Residue replacements in an antibody Fv modelled against RPABC2

The target was RPABC2, a subunit shared by DNA-directed RNA polymerases I, II and III: MLREDLRYRSSPEEEGQENVEILPSGERPQANQKRITTPYMTKYERARVLGTRALQIAMCAPVMVELEGETDPLLIAMKELKARKIPIIIRRYLPDGSYEDWGVDELIITD

The starting Fv was: VH: EVQLVESGGSVVQPGRALRLSCAASGISLSDYYMYWVRQAPGKGLEWLGYISKVLNRTYYADSVKGRFTISRDNSKNTLYLQMNSLRIEDTAVYYCAKQRGPSNPRDLYLDVWGQGTTVTVSS VL: QSVLTQPRSVSGSPGQSVTISCTGTSSDIGGEFGVSWYQQHPGKAPKFMIYDEKPSDSGVPDRFSGSKSGNTASLIISGLQAEDEADYYCSSPLNPRYLVFGGGTQLTVL

In silico complex, binder last:
Amino acid sequence: MLREDLRYRSSPEEEGQENVEILPSGERPQANQKRITTPYMTKYERARVLGTRALQIAMCAPVMVELEGETDPLLIAMKELKARKIPIIIRRYLPDGSYEDWGVDELIITD
Amino acid sequence: EVQLVESGGSVVQPGRALRLSCAASGISLSDYYMYWVRQAPGKGLEWLGYISKVLNRTYYADSVKGRFTISRDNSKNTLYLQMNSLRIEDTAVYYCAKQRGPSNPRDLYLDVWGQGTTVTVSS
Amino acid sequence: QSVLTQPRSVSGSPGQSVTISCTGTSSDIGGEFGVSWYQQHPGKAPKFMIYDEKPSDSGVPDRFSGSKSGNTASLIISGLQAEDEADYYCSSPLNPRYLVFGGGTQLTVL
């Protein structure tokens, strides 16, 4: 049953400062590096991203696409989405309390 | 007309660092997902990682994670691979490649490859 | 991690047809994204050939085609020519930005 302290030691290359700490996570694990959720943007996520981006544009955030007469922040956000240039990260929580971070520019977006 | 040209490959000793460059012409790198792939002598292709378009999020294969860093400088239209703590098994030809885009979500293939730059890690 | 399975070598005579298989799992080949194929001559960079069943752009002869059934994709080369002698790699998305490569198949034209 002994879960020895040695299991927590990091690699020996830190011998100049040998401090092995066990950090109690506040409970939520860190973002998962290997992502397992759908690579598609969901309809809910699409709506939230467009609404959030439209608000940012209405508040004078820099636009990431060339405008060809568009003035409506929502239409501009839709143009950015089609170009995969929206600068927003989506956090997806998993049932175990851990999460994945997905950039909108990483997701597959189907119309 | 679209070209990717890698440079910076050389012969280096284990434990050293090296930075590879991938200069692009005919496209703007900020419009594309960019990849690094390597091929050890007599071996197959090994995906190393990629960088996203706007957020510059980077992802790495386990074999290089923590040692290699992908970045780009859009003002120079150049992609970089910083390789630290090089090992003998990092000896390979290194390619940069672009995923087809910019707008088609179904274009999940690497349509343009550079000619490669050779890194040899030996003592 | 997982590598797509290809035969190590395949051979054929000029004018014949050859098929190079690429087997994976339901997470990659058997998923909903297309399979890509790359040709590599000795000393050269890989060249994109096929996405799914047909060349996506000009410059690749119509005698190259692809197919997929279940977890297995195939590259089919008809009317085999001497210049087709090369290594061939399949690839499939595992996560839309991760690409999994096959181990490669050496095609010899006899």

The site included acidic D101, D105 and E106, basic R35, R84 and K85, and nonpolar surface at P39, Y40, P87 and I108. Residues marked VH or VL belong to the antibody and all others to the target, numbered sequentially along each chain. All structures and binding effects were inferred by computation, and none was observed experimentally. Each step was compared with the working design, the best so far.

Step 1 made the CDR-H2 replacements VH Y50A and VH Y59N, and the predicted effect was negative. Both tyrosines had hydrogen-bonded to R35 and E106, which shorter side chains would struggle to reach. The variant had no reliable pose, so its contacts were unknown.

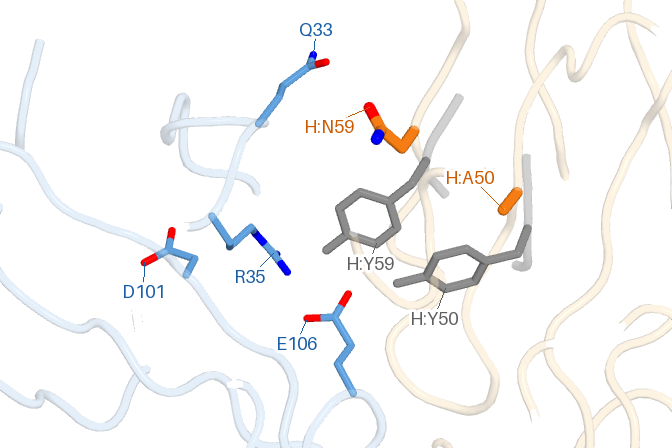
VH Y50A and VH Y59N near R35 and E106, with old side chains gray, new ones orange and target residues blue. Throughout, dashed lines are the polar contacts of just the one model drawn; the text counts only contacts that most of the models share.

Step 2 combined VH D31R in CDR-H1 with VH S52T in CDR-H2 and ranked lower. The aspartate had formed a salt bridge with K85, and the serine a hydrogen bond with D105. Arginine could repel K85 and threonine could crowd the bond, but the modelled complex was too uncertain to tell.

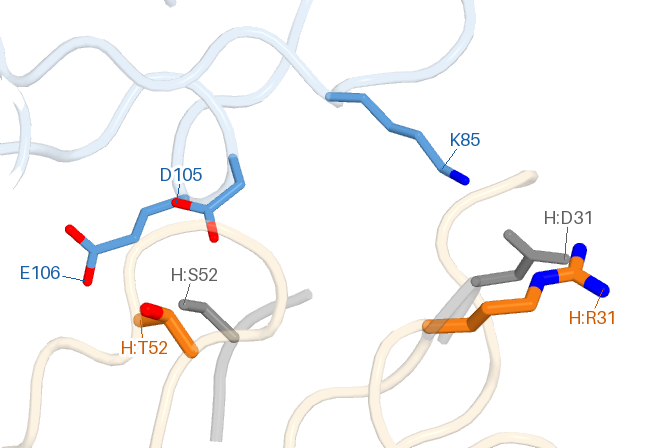
VH D31R and VH S52T with K85, D105 and E106.

In step 3, VH V54I and VH L108K had a strongly negative predicted effect. The CDR-H2 valine had rested against K85 and P87 while its backbone bonded to D105; the CDR-H3 leucine only grazed I108. No dependable pose emerged, leaving added bulk and added charge as possible causes.

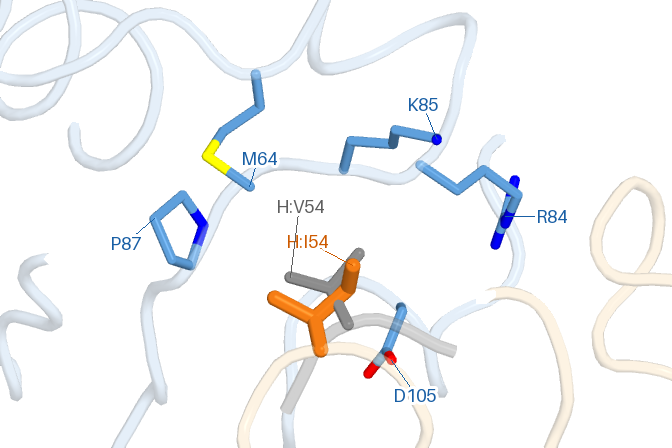
VH V54I with K85, P87 and D105.

Step 4 introduced VH R57N, VH P105W and VL F33L, ranking far lower. Asparagine could not reproduce the CDR-H2 arginine's salt bridge to E106. The proline and the CDR-L1 phenylalanine had both lain against I108, so that patch may also have been disturbed, although the variant could not be placed reliably.

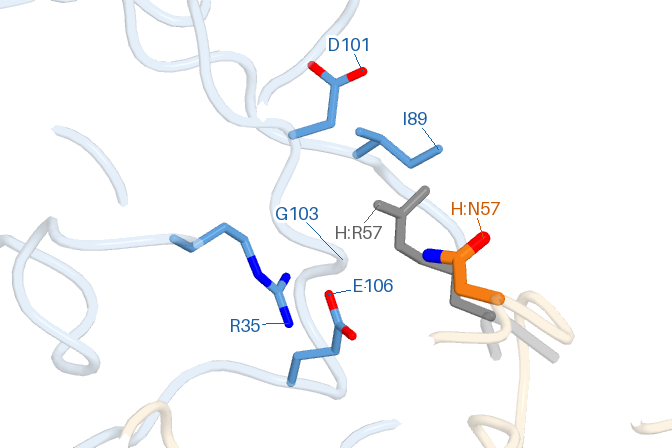
VH R57N with R35, D101 and E106.

VH V54N with VL E32K, in step 5, ranked far lower, with an uncertain binding mode. The first put a polar amide where valine had met P87; the second reversed the charge of a CDR-L1 residue lying against Y40. Both valine replacements had accompanied large losses, suggesting a constrained position, though neither was tested alone.

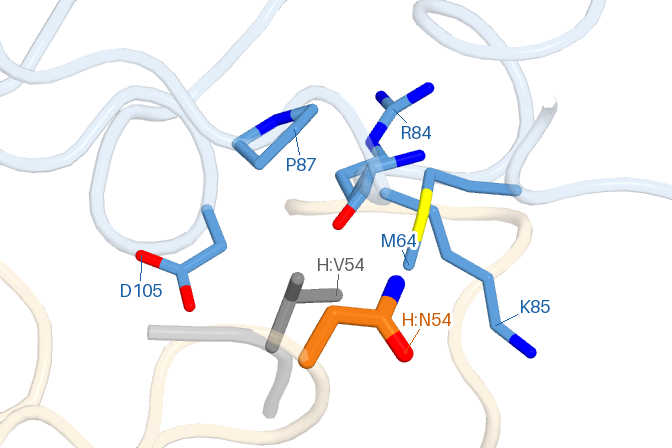
VH V54N near K85, P87 and D105, laid onto the earlier design's pose.

For step 6, VH N56G and VL E32D, the predicted effect was negative. The asparagine had only brushed D105, but glycine could loosen CDR-H2, and the shorter aspartate might fall short of Y40. No trustworthy pose was available to check either idea.

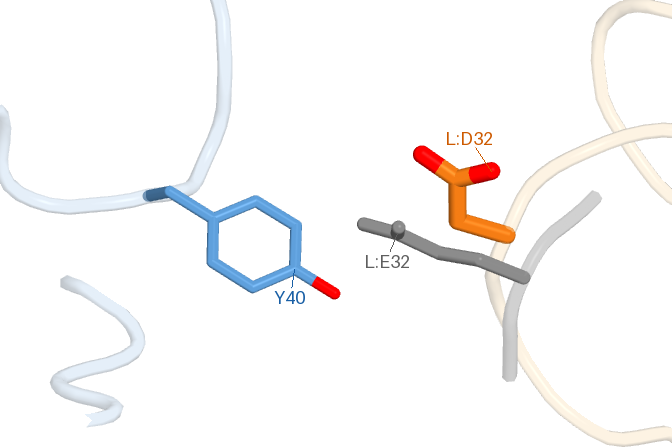
VL E32D beside Y40.

Step 7 brought together VH S30G, VH Y50R and VL F33Y and ranked lower, without a settled pose. The serine had been at the fringe of K85. More plausibly, arginine brought a like charge toward R35, or the added hydroxyl suited the surface of P39, Y40 and I108 poorly.

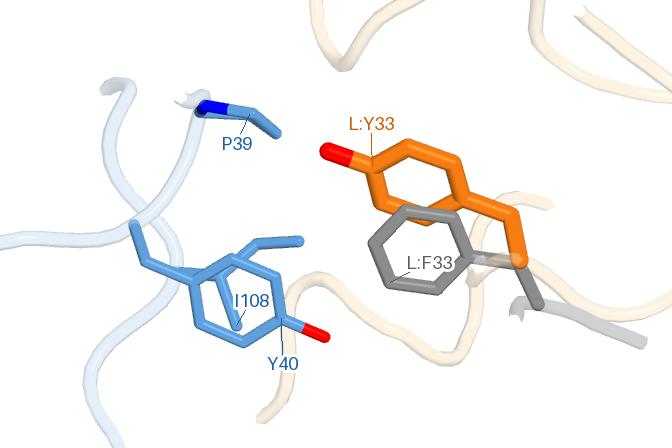
VL F33Y with P39, Y40 and I108, laid onto the earlier design's pose.

Step 8, VH L55I with VH S103N, had a neutral predicted effect. Isoleucine preserved the leucine's packing and backbone bond to D105 and also reached I88 and I89. The CDR-H3 asparagine gained contact with R84, while the framework salt bridge from VH D62 to K34 disappeared. Neither replacement was kept.

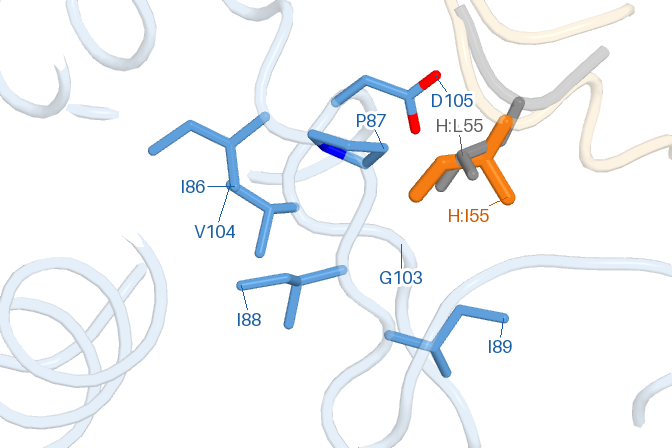
VH L55I with P87, I88, I89 and D105.

In step 9, VH Y33N and VH L55K ranked lower. The CDR-H1 tyrosine had lain against D105 and bonded to its backbone, and the leucine had covered P87 and G103. Burying a lysine charge there could be costly, but an unresolved pose left the cause open.

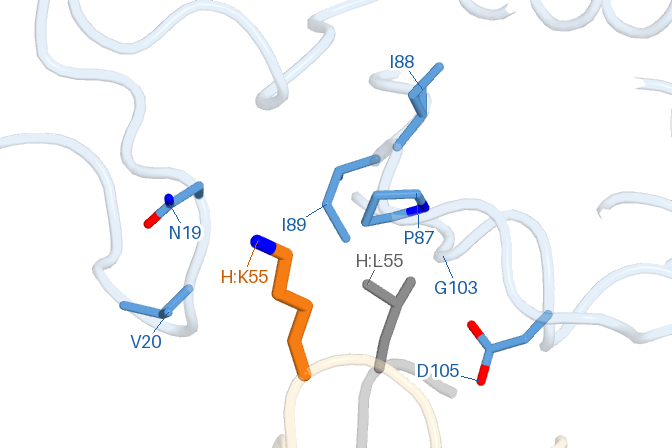
VH L55K with P87, G103 and D105.

Step 10 applied VH S52F, VH S103A and VH P105E, with a negative predicted effect and no convincing placement. Phenylalanine removed the hydroxyl that had bonded to D105, and glutamate put a charge where proline had met I108. VH S103 had no stable contact to lose.

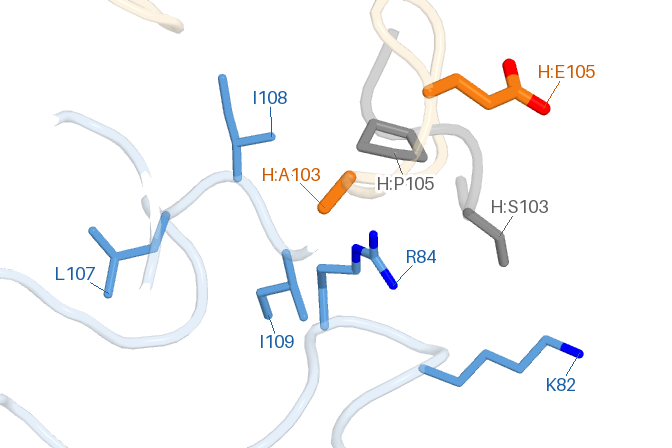
VH S103A and VH P105E near R84 and I108, laid onto the earlier design's pose.

Step 11 paired VH Y33N with VH N104T, and the predicted effect was strongly positive. Asparagine kept the bond to the D105 backbone without the ring's packing, while the CDR-H3 threonine only skimmed I108. VH K53 now lay against D105 and VH P105 against Y40. VH Y50 traded its hydrogen bonds for packing on E106, and VH R57 no longer sat close to R35. Relief of that repulsion may have helped, though the replacements could not be credited separately. The presence of VH Y33N here pointed to VH L55K as the likelier problem in step 9. This variant became the working design.

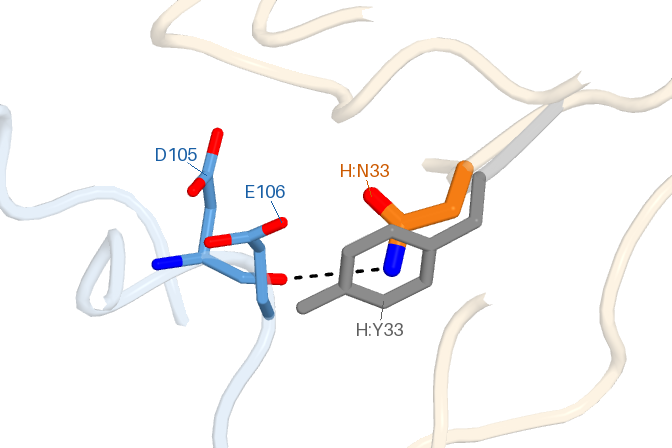
VH Y33N with D105 and E106, the old binder laid onto the new pose.

With VH L55N and VH R57I, step 12 ranked about level and was not adopted. Asparagine added hydrogen bonds to D105 and the backbones of I86 and I88, so this position could accommodate a neutral polar group. Isoleucine met I89 and E106 but gave up the salt bridge and the bond to D101. VH Y50 also took over from VH Y59 in bonding to E106. Gains and losses may have cancelled.

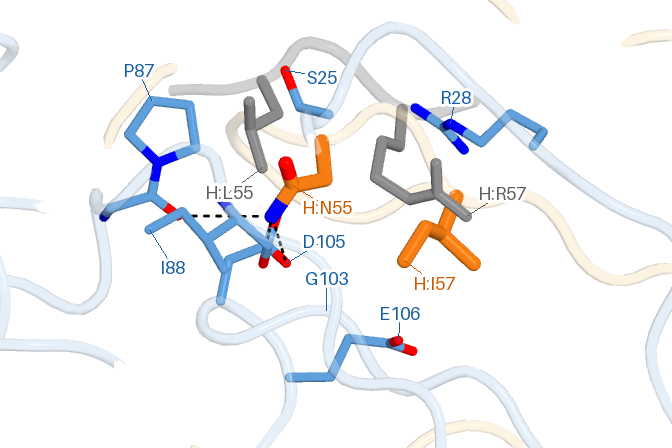
VH L55N and VH R57I with I86, I88, D105 and E106.

Step 13, VH Y59L and VL R97N, left the ranking essentially unchanged. Leucine lay against Q33 instead of bonding to E106. The CDR-L3 arginine, which by then engaged D101, W102 and E106, gave way to an asparagine bonded to R35. VH Y50 regained its E106 bond, but VH R57 approached R35 again and two bonds to D105 were lost. The contacts did not explain the tie, and the working design stood.

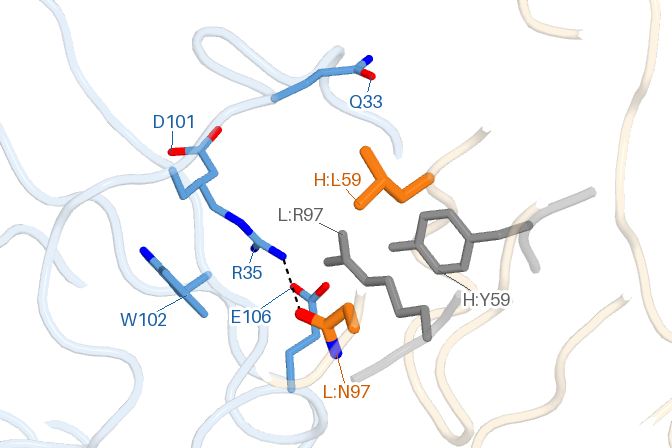
VH Y59L and VL R97N with Q33, R35, W102 and E106.

In step 14, VH P105K and VL Y98I ranked higher. Lysine retained the proline's contact with I108 but not with Y40, and the CDR-L3 position made no lasting contact before or after. The pose shifted, and VL E32 gained a hydrogen bond to Y40. The benefit may therefore have been indirect, through loop shape. Both replacements were carried forward.

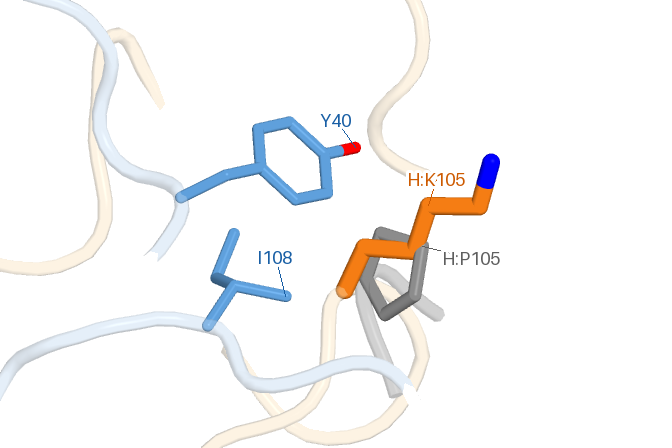
VH P105K with Y40 and I108, the old binder laid onto the new pose.

Step 15 combined VH S103L, VH R106L and VL F33S, with a positive predicted effect. The serine had made only glancing contacts and the arginine no steady ones, whereas both leucines packed against I108. VH L103 also bonded through its backbone to R84 and the I109 backbone, and VH L106 through its backbone to Y40. VL S33 lost the phenylalanine's contacts with P39 and I108, so CDR-H3 appeared to take over covering I108. Elsewhere, VH P102 reached R84, VL N95 reached R35, and VH Y50 replaced VH Y59 as a bonding partner of E106. All three replacements entered the working design.

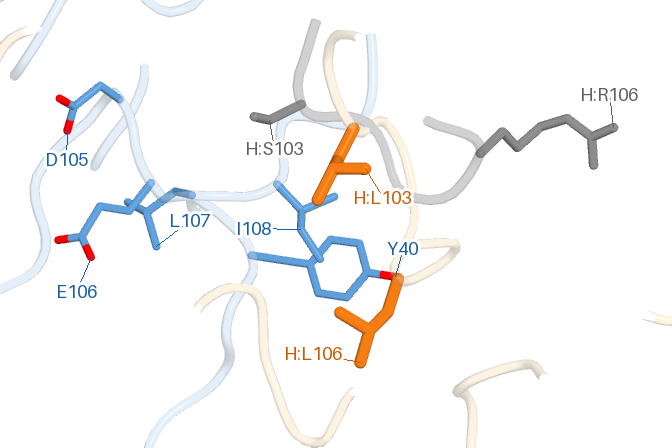
VH S103L and VH R106L with Y40, L107 and I108.

Step 16 made VH Y50G, VH Y59T and VH L103I and ranked far lower, with no credible pose. The tyrosines had engaged E106 and Q33, respectively, and removing both rings probably left a gap. Isoleucine, branched nearer the backbone, might also have disturbed the CDR-H3 contacts.

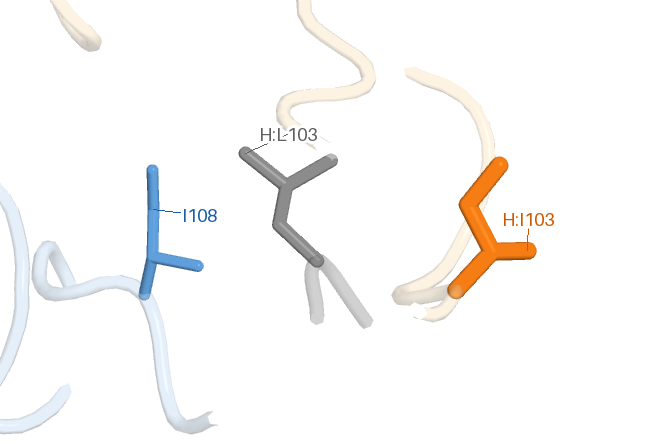
VH L103I beside I108, laid onto the earlier design's pose.

For VH Y50E, VH R57T and VH Y59F in step 17, the predicted effect was strongly negative. Glutamate would face acidic E106 just as threonine removed a salt bridge to it, and phenylalanine lacked a hydroxyl for bonding to the Q33 backbone. These explanations remained tentative because the pose was undetermined.

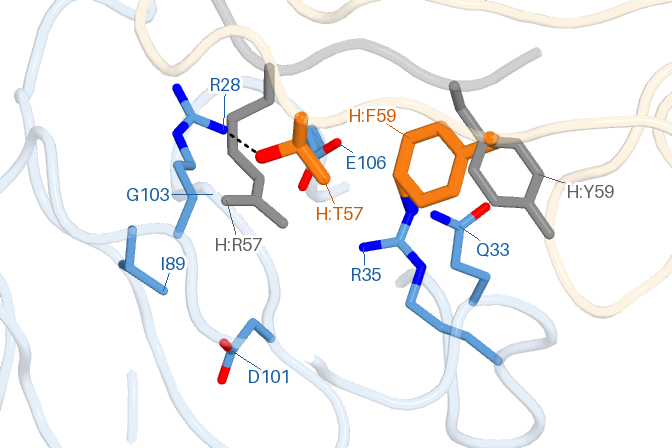
VH R57T and VH Y59F with Q33, D101 and E106.

The best design was that of step 15, which had a confidently predicted interface and ranked far higher than the start. It carried VH Y33N, S103L, N104T, P105K and R106L, with VL F33S and Y98I: VH: EVQLVESGGSVVQPGRALRLSCAASGISLSDYNMYWVRQAPGKGLEWLGYISKVLNRTYYADSVKGRFTISRDNSKNTLYLQMNSLRIEDTAVYYCAKQRGPLTKLDLYLDVWGQGTTVTVSS VL: QSVLTQPRSVSGSPGQSVTISCTGTSSDIGGESGVSWYQQHPGKAPKFMIYDEKPSDSGVPDRFSGSKSGNTASLIISGLQAEDEADYYCSSPLNPRILVFGGGTQLTVL

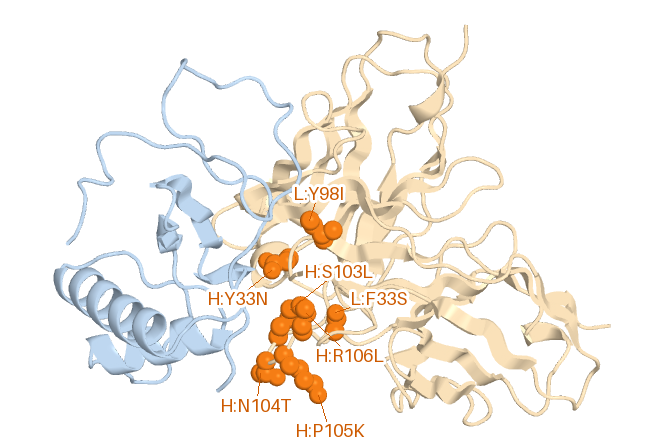
The final complex, with the target pale blue, the binder pale orange and side chains that differ from the start as orange spheres.

Overall, the predictions favored a binder that surrounded D105 with hydrogen bonds, from VH N33, the small VH S52 and the backbones of VH V54 and VH L55. Valine suited VH position 54 beside P87, while position 55 accepted leucine, isoleucine or asparagine in the combinations tried. Charges were complemented by VH D31 at K85, and by VH R57 and VL R97 at E106, although either arginine could be exchanged in a pair that ranked level. I108 was best served by nonpolar cover from VH L103, VH L106 and VL P96, with CDR-H3 backbone bonds nearby.

The predictions argued against replacing VH Y50, S52 or V54, as every variant that did so ranked lower. They also appeared to disfavor lysine at VH position 55 and like charges facing K85 or E106. Because every step changed more than one residue, these preferences remained inferences from combinations.